User: The target is a bacterial DUF3224 domain-containing protein.

Target sequence: MAIRATFEIEITPTEAVLPATGRFDFAKVWTGDIRGVSRGVMLSAGDPASGTAGYVALEVFEGTIGERSGTVAFQQLGTMDHGNQGLRYLVVPGSGTGDLVGAIGVLNLKVDSDSGIHSVVLELSSDR

Starting nanobody, numbered sequentially: QVQLVETGGGLVQPGGSLRLSCAASGFTGIVLLSGWARQVPGKGLEWVSYIFASGRTSYQDSVKGRFTISRDNAKSTVYLQMNSLKPEDTAVYYCATLHYPSGTGFISISWGQGTQVTVSS

In silico complex, binder last:
């Protein structure tokens, strides 16, 4: 069953953890089939404007996914090589609480280049 | 390429005011945040104030109530109104934007050249 949502995001640059890297803290407000908030940290290296960069992120969601309420973590691995982008955006297995216990899945993110709208399709499964 | 040009720095006495301007051009993509950071002599770079795409603002504790960030979207310009200036506000002030470059979902920071603010008797 496909779960569709959008989110608004605020991203704040913060003091880097390691030399020659970036750190950004973020907060998301989710609407649609995912409803709630998440907070997270992104750690990055390279320069997206040059066409070569990478990042990892970890965030914790609190709210409702479909009809299931609780908390769950999401993780990202973003890659860019010669302008070619890749993203793995996953529910962290074993991180769910409440009705989200046992949740696993893949988030497919699209950012509309004109509007900036962040659209997500979550392919949620339950491997209990 | 994003270009950011700061103006409005200078020498001012304690208790005085300055207004910094940051004119932006060359954007390709979506601006998530615009703001000001400062380089205090002998110290690292520190963030001073942000304005998010939504219009929500944030301030470093040491400047709250004295500094006001604002934006004029028609002029692609961000302002920092600095009142009740203190000697510890002496720094090079840099304008910055956090944005998605066109065709990507990755985050970049673009920086201006900086403008000197000196608060001295």
């Amino acid at each position: 069953m496909a779960i569709r949502a959008t989110f608004e995001i605020e991203i704040t640059p913060t003091e880097a953890v390691l030399p020659a890297t970036g750190r950004f803290d973020f907060a998301k407000v989710w609407t649609g089939d995912i409803r709630g908030v998440s907070r997270g940290v992104m750690l990055s290296a390279g320069d997206p404007a040059s066409g070569t960069a990478g990042y990892v992120a970890l965030e914790v969601f609190e709210g409702t996914i479909g009809e299931r309420s609780g908390t769950v973590a999401f993780q990202q691995l973003g890659t860019m090589d010669h302008g070619n982008q890749g993203l793995r955006y996953l529910v962290v297995p074993g991180s769910g609480t409440g009705d989200l216990v046992g949740a696993i899945g893949v988030l497919n993110l699209k950012v509309d280049s004109d509007s900036g709208i962040h659209s997500v399709v979550l392919e949620l499964s339950s491997d209990r | 390429q994003v270009q950011l040009v700061e103006t409005g720095g200078g020498l001012v006495q304690p208790g005085g005011s300055l207004r910094l301007s940051c004119a932006a051009s060359g954007f390709t993509g979506i601006v998530l945040l615009s703001g000001w950071a400062r380089q205090v002599p002998g110290k690292g770079l520190e963030w001073v104030s942000y304005i998010f795409a939504s219009g929500r603002t944030s301030y470093q504790d040491s400047v709250k109530g004295r500094f006001t960030i604002s934006r004029d979207n028609a002029k692609s310009t961000v302002y920092l109104q600095m009142n009740s200036l203190k000697p510890e506000d002496t720094a090079v002030y840099y304008c910055a934007t956090l944005h998605y470059p066109s065709g990507t979902g990755f985050i970049s920071i673009s920086w201006g050249q900086g403008t000197q603010v000196t608060v001295s008797s």

Nothing here is measured in a lab; all structures and outcomes are computed predictions.

What does I30Q/L32W do to the binder?

Reply: In CDR1, I30 rests against the target's S113 and G116, while L32 grazes its I11. The pair is predicted to diminish binding. Q30 keeps only G116, W32 reaches H118, and the binder's L98 loses target I11. The bulky tryptophan may disturb nearby packing, though neither swap is isolated.

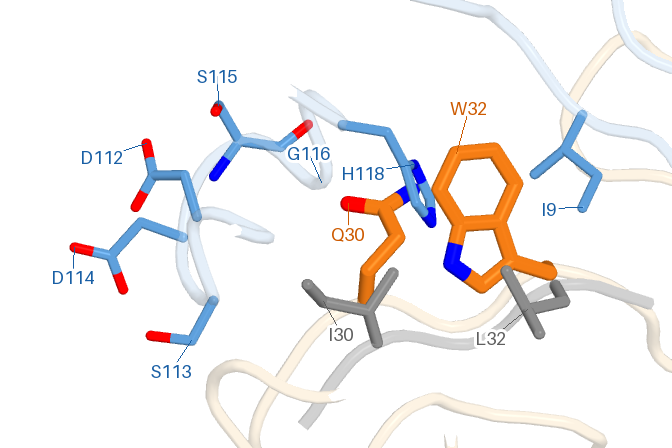
I30Q/L32W near target S113, G116 and H118, with old side chains gray, new ones orange and target residues blue. Here and below, any dashes link polar atoms that lie close in one sampled model; some don't hold up in repeat predictions, and the text doesn't count them.

User: What about F106Y, in CDR3?

Reply: F106 nestles among the target's P48, A53, G54, Y55, G78, T79, M80 and Q85. With tyrosine, predicted affinity falls. Y106 hydrogen-bonds to the backbone of T79 and G86 but loses A53 and G54, suggesting that the hydroxyl costs a snug fit.

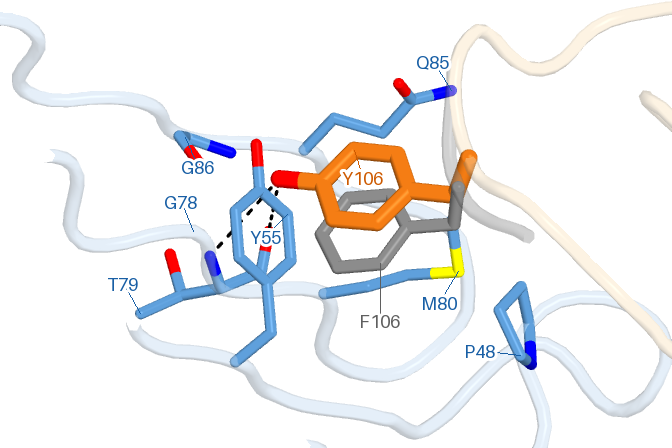
F106Y among target P48, Y55, T79, M80 and G86.

User: And G105P, next door?

Reply: G105 makes a backbone hydrogen bond to target Q85. This design scores above the parent and replaces it. Proline gives up that bond and meets target L109; its ring may also stiffen the loop in a useful shape.

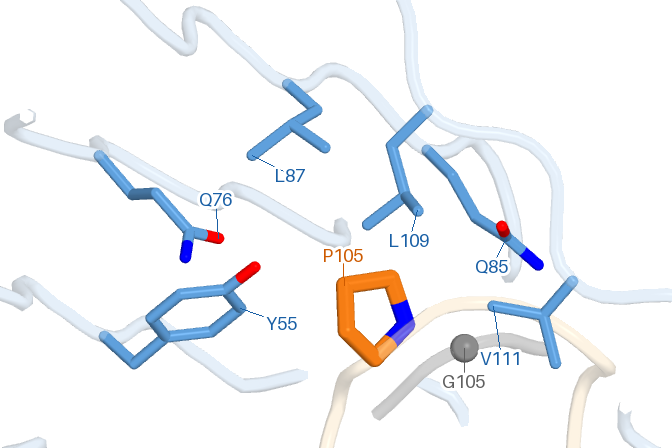
G105P with target Y55, Q85 and L109.

User: How does S34N/I107V fare?

Reply: S34 in CDR1 has no lasting target contact, while I107 in CDR3 touches the target's I11, F24 and M42. The result is a better predicted binder and the new parent. N34 also stays off the target, and V107 keeps F24 and M42 but loses I11. These contacts don't explain the gain or assign it to either swap.

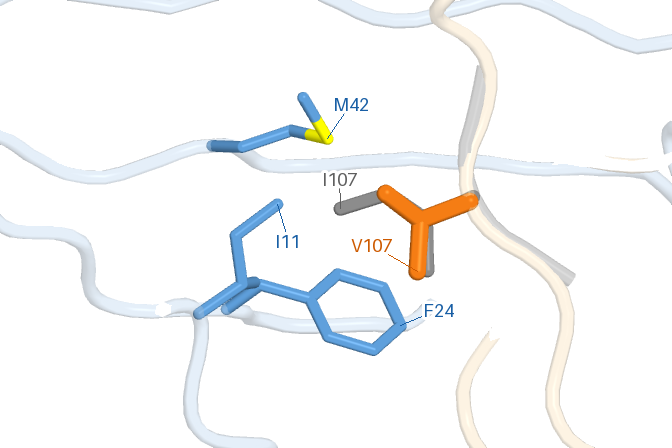
I107V beside target I11, F24 and M42.

User: What happens with G103V/P105S?

Reply: G103 brushes the target's V111 and S113, and P105 lightly touches a patch including Y55, L87 and L109. The design scores below the parent. V103 meets S113 and S105 hydrogen-bonds to Y55, while the binder's V107 loses target M42. Trading away both a flexible glycine and a rigid proline may reshape the loop.

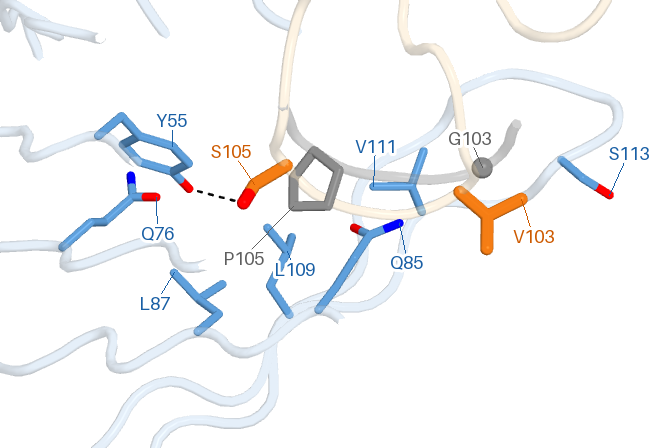
G103V/P105S near target Y55, L109, V111 and S113.

User: And S54N, in CDR2?

Reply: S54 hydrogen-bonds to target E10. Asparagine makes the design less likely to bind, by the model. The bond persists, so the contacts leave this drop unexplained.

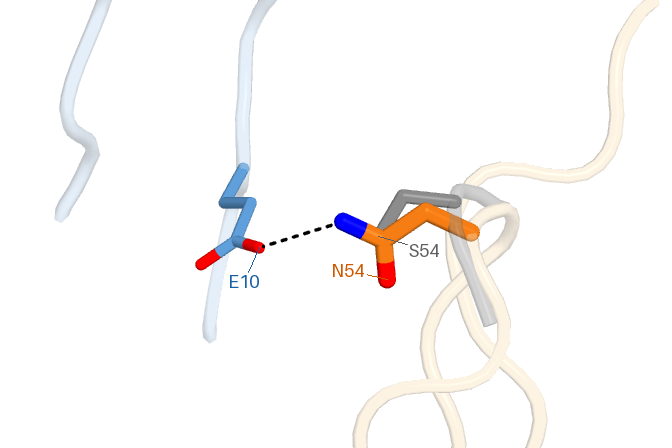
S54N beside target E10.

User: What does L33V/F106M do?

Reply: L33 skims the target's I11, T12 and P13, and F106 occupies the pocket around its Y55 and M80. Predicted affinity is about unchanged, and the parent stays. V33 remains marginal, while M106 keeps P48, Y55 and M80 but loses the rest of the pocket. A flexible hydrophobic chain may be an adequate substitute, unless V33 masks a loss.

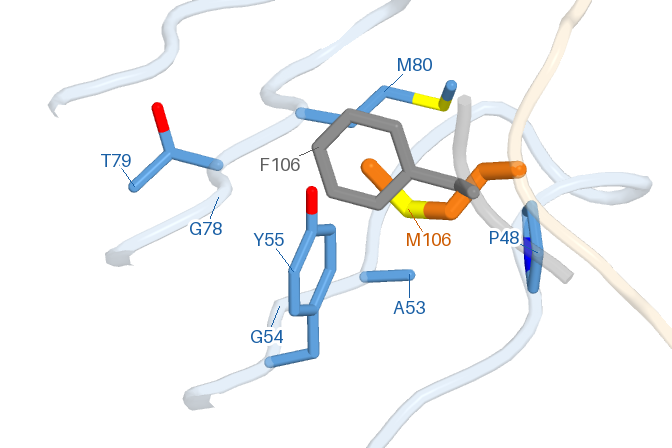
F106M among target P48, Y55 and M80.

User: How about I30T?

Reply: I30 leans on target G116. The swap is predicted to diminish binding. T30 hardly reaches G116, so this loop of the target probably prefers a larger nonpolar partner.

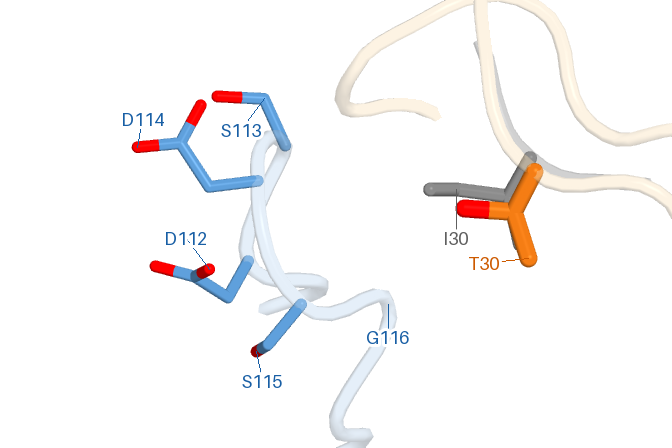
I30T beside the target loop from D112 to G116.

User: What comes of L32V/S108N?

Reply: L32 grazes target I11, while S108 in CDR3 hydrogen-bonds to the target's D47 and touches P48. Predicted affinity falls sharply. V32 sits more firmly on I11 and N108 keeps P48, but the D47 bond disappears, as does the bond from the binder's Y100 to target H118. Those losses plausibly outweigh the added packing.

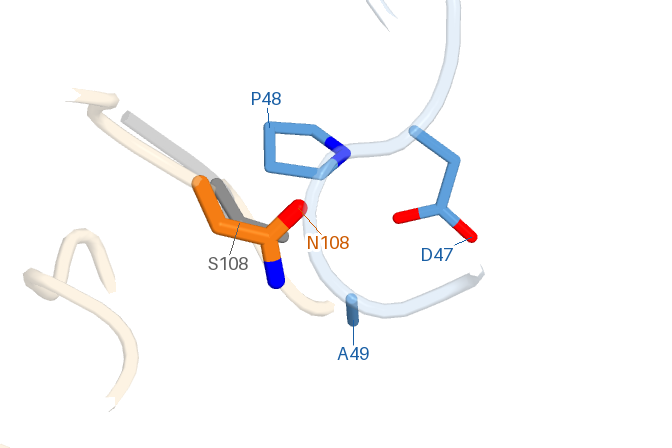
S108N near target D47, P48 and A49.

User: And L32V/R56T/Y100F?

Reply: Besides L32's light touch on target I11, R56 in CDR2 forms a salt bridge with the target's E10. Y100 in CDR3 contacts I11, V111 and H118, hydrogen-bonding to the last. This is a poorer predicted binder. V32 settles against I11, T56 loses E10, and F100 touches I9 and H118 without the bond. Either missing polar link could be responsible.

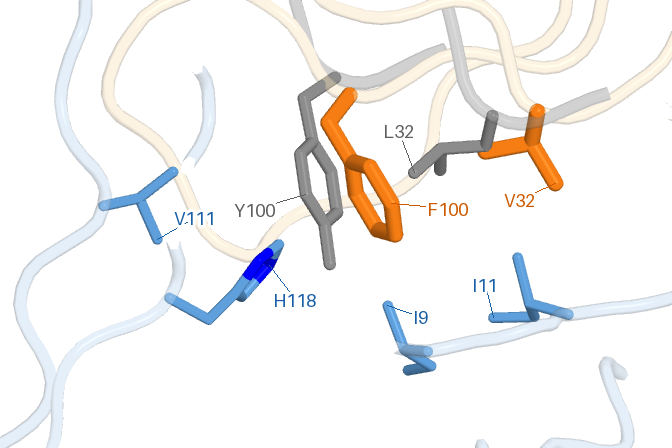
L32V/Y100F with target I9, I11, V111 and H118.

User: What about L32V/Y50F/F52N?

Reply: L32 again brushes target I11, while in CDR2, Y50 lies on the target's T12 and P13, and F52 on its E10. The design scores below the parent. V32 stays marginal and F50 keeps both partners, but N52 scarcely reaches E10, and the binder's Y100 loses its bond to target H118. Removing the ring at 52 may loosen the fit along this strand.

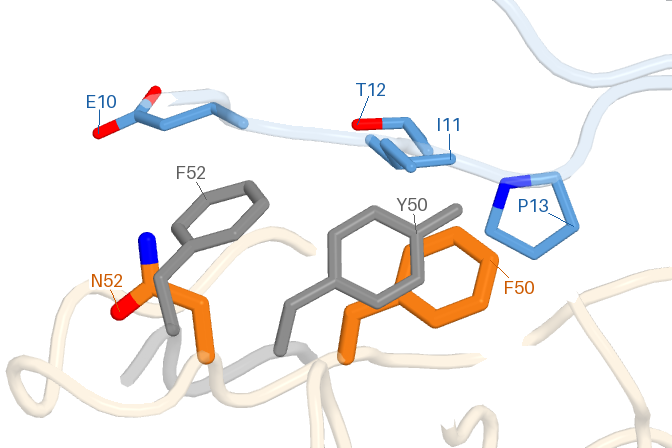
Y50F/F52N along target E10 to P13.

User: How does L32N/S54D do?

Reply: L32 is just within reach of target I11, and S54 bonds to target E10. By the model, this design is far less likely to bind. N32 hydrogen-bonds to the I11 backbone, but D54 puts a negative charge beside E10, and the binder's Y100 again loses its H118 bond. Charge repulsion is a likely contributor.

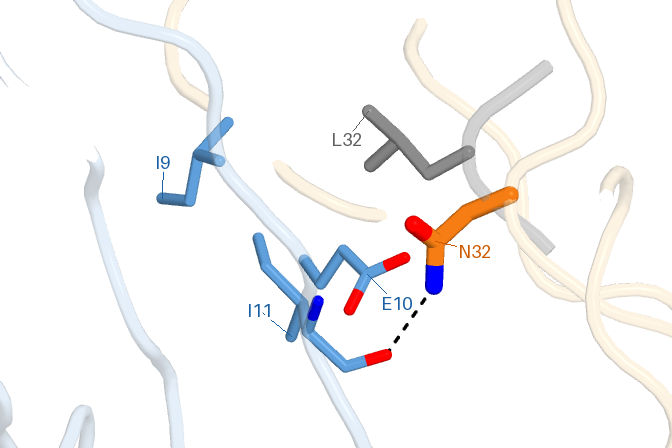
L32N beside target I9, E10 and I11.

User: And F52N/Y100M/P101F?

Reply: F52 covers target E10, Y100 bonds to target H118 while touching I11 and V111, and P101 meets the target's P48 and A49. Together the swaps are predicted to diminish binding. F101 keeps proline's partners, but N52 largely loses E10, and M100 retains only H118, with no hydrogen bond. The weaker contacts at 52 and 100 are plausible causes.

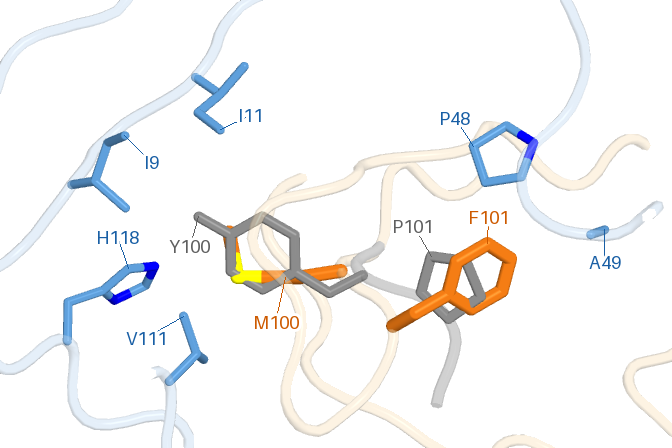
Y100M/P101F near target P48, A49, V111 and H118.

User: What does R56Y do alone?

Reply: R56 pairs its positive charge with target E10. The design scores far below the parent. Y56 finds no stable partner, which points to the lost salt bridge.

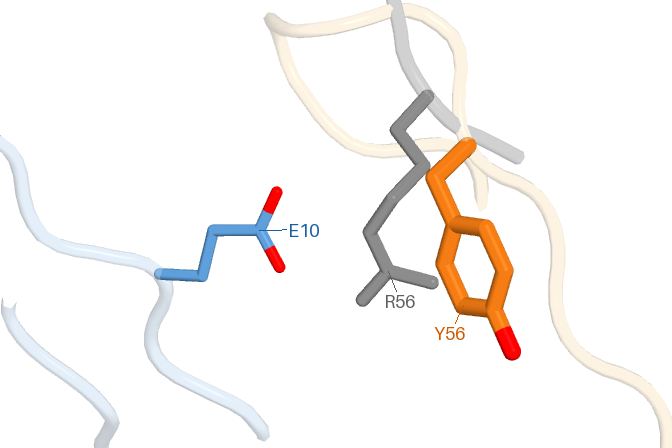
R56Y near target E10.

User: And R56V?

Reply: This replaces the same E10-bound arginine. Predicted affinity falls steeply. V56 also makes no lasting contact. Since large and small neutral replacements both cost so much, the charge probably matters more than bulk.

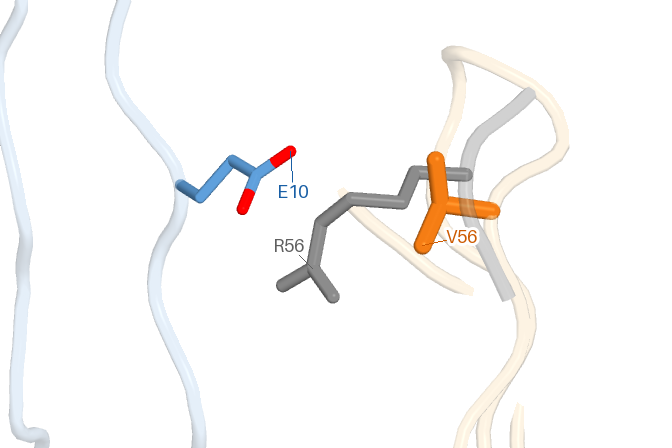
R56V near target E10.

User: What about L33M/Y100H/I109L?

Reply: L33 skims the target's I11 to P13, Y100 touches its I11 and V111 and bonds to H118, and I109 in CDR3 rests on its F24. The combination is predicted to boost binding and becomes the parent. M33 and L109 both settle against target P13, while H100 keeps V111 and the H118 bond. Covering P13 while preserving that bond may outweigh lost contacts with F24, M42 and P48, but no single swap can be credited.

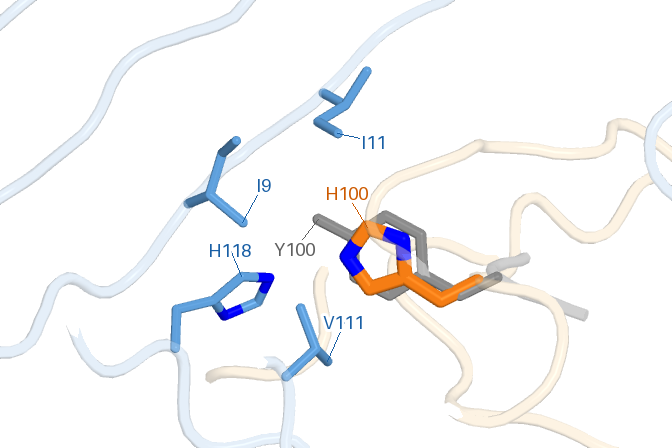
Y100H with target I9, I11, V111 and H118.

User: Which design comes out best overall?

Reply: That one, which carries L33M/S34N/Y100H/G105P/I107V/I109L. It scores far above the starting nanobody, and its interface is predicted with confidence.

Final sequence: QVQLVETGGGLVQPGGSLRLSCAASGFTGIVLMNGWARQVPGKGLEWVSYIFASGRTSYQDSVKGRFTISRDNAKSTVYLQMNSLKPEDTAVYYCATLHHPSGTPFVSLSWGQGTQVTVSS

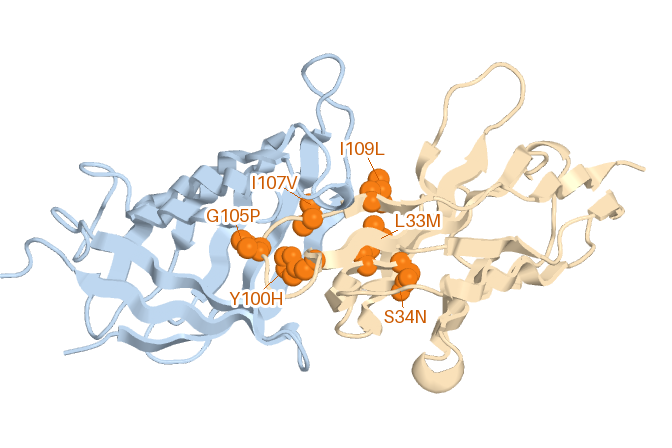
The final complex, with the target pale blue, the binder pale orange and side chains that differ from the start as orange spheres.

User: What does this target want from a binder?

Reply: The predictions favor a hydrophobic CDR3 supported by specific polar links. Binder position 106 suits phenylalanine, or possibly methionine, in the pocket around target Y55 and M80, with proline beside it at 105. Arginine at 56 pairs with target E10, and position 100 appears to need a ring that can hydrogen-bond to target H118, such as histidine or tyrosine.

Nonpolar and aromatic side chains supply the rest: I30 on target G116, L98 and V107 around target F24, Y50 and F52 along target E10 to T12, and M33, W47 and L109 on target P13.

The predictions argue against neutral replacements for R56, tyrosine at 106, threonine at 30 and asparagine at 54. With less certainty, since these swaps come in groups, they also disfavor an acid at 54, asparagine at 52 or 108, and replacing L32. A new hydrogen bond is no guarantee either, as several designs gain one and still score below the parent.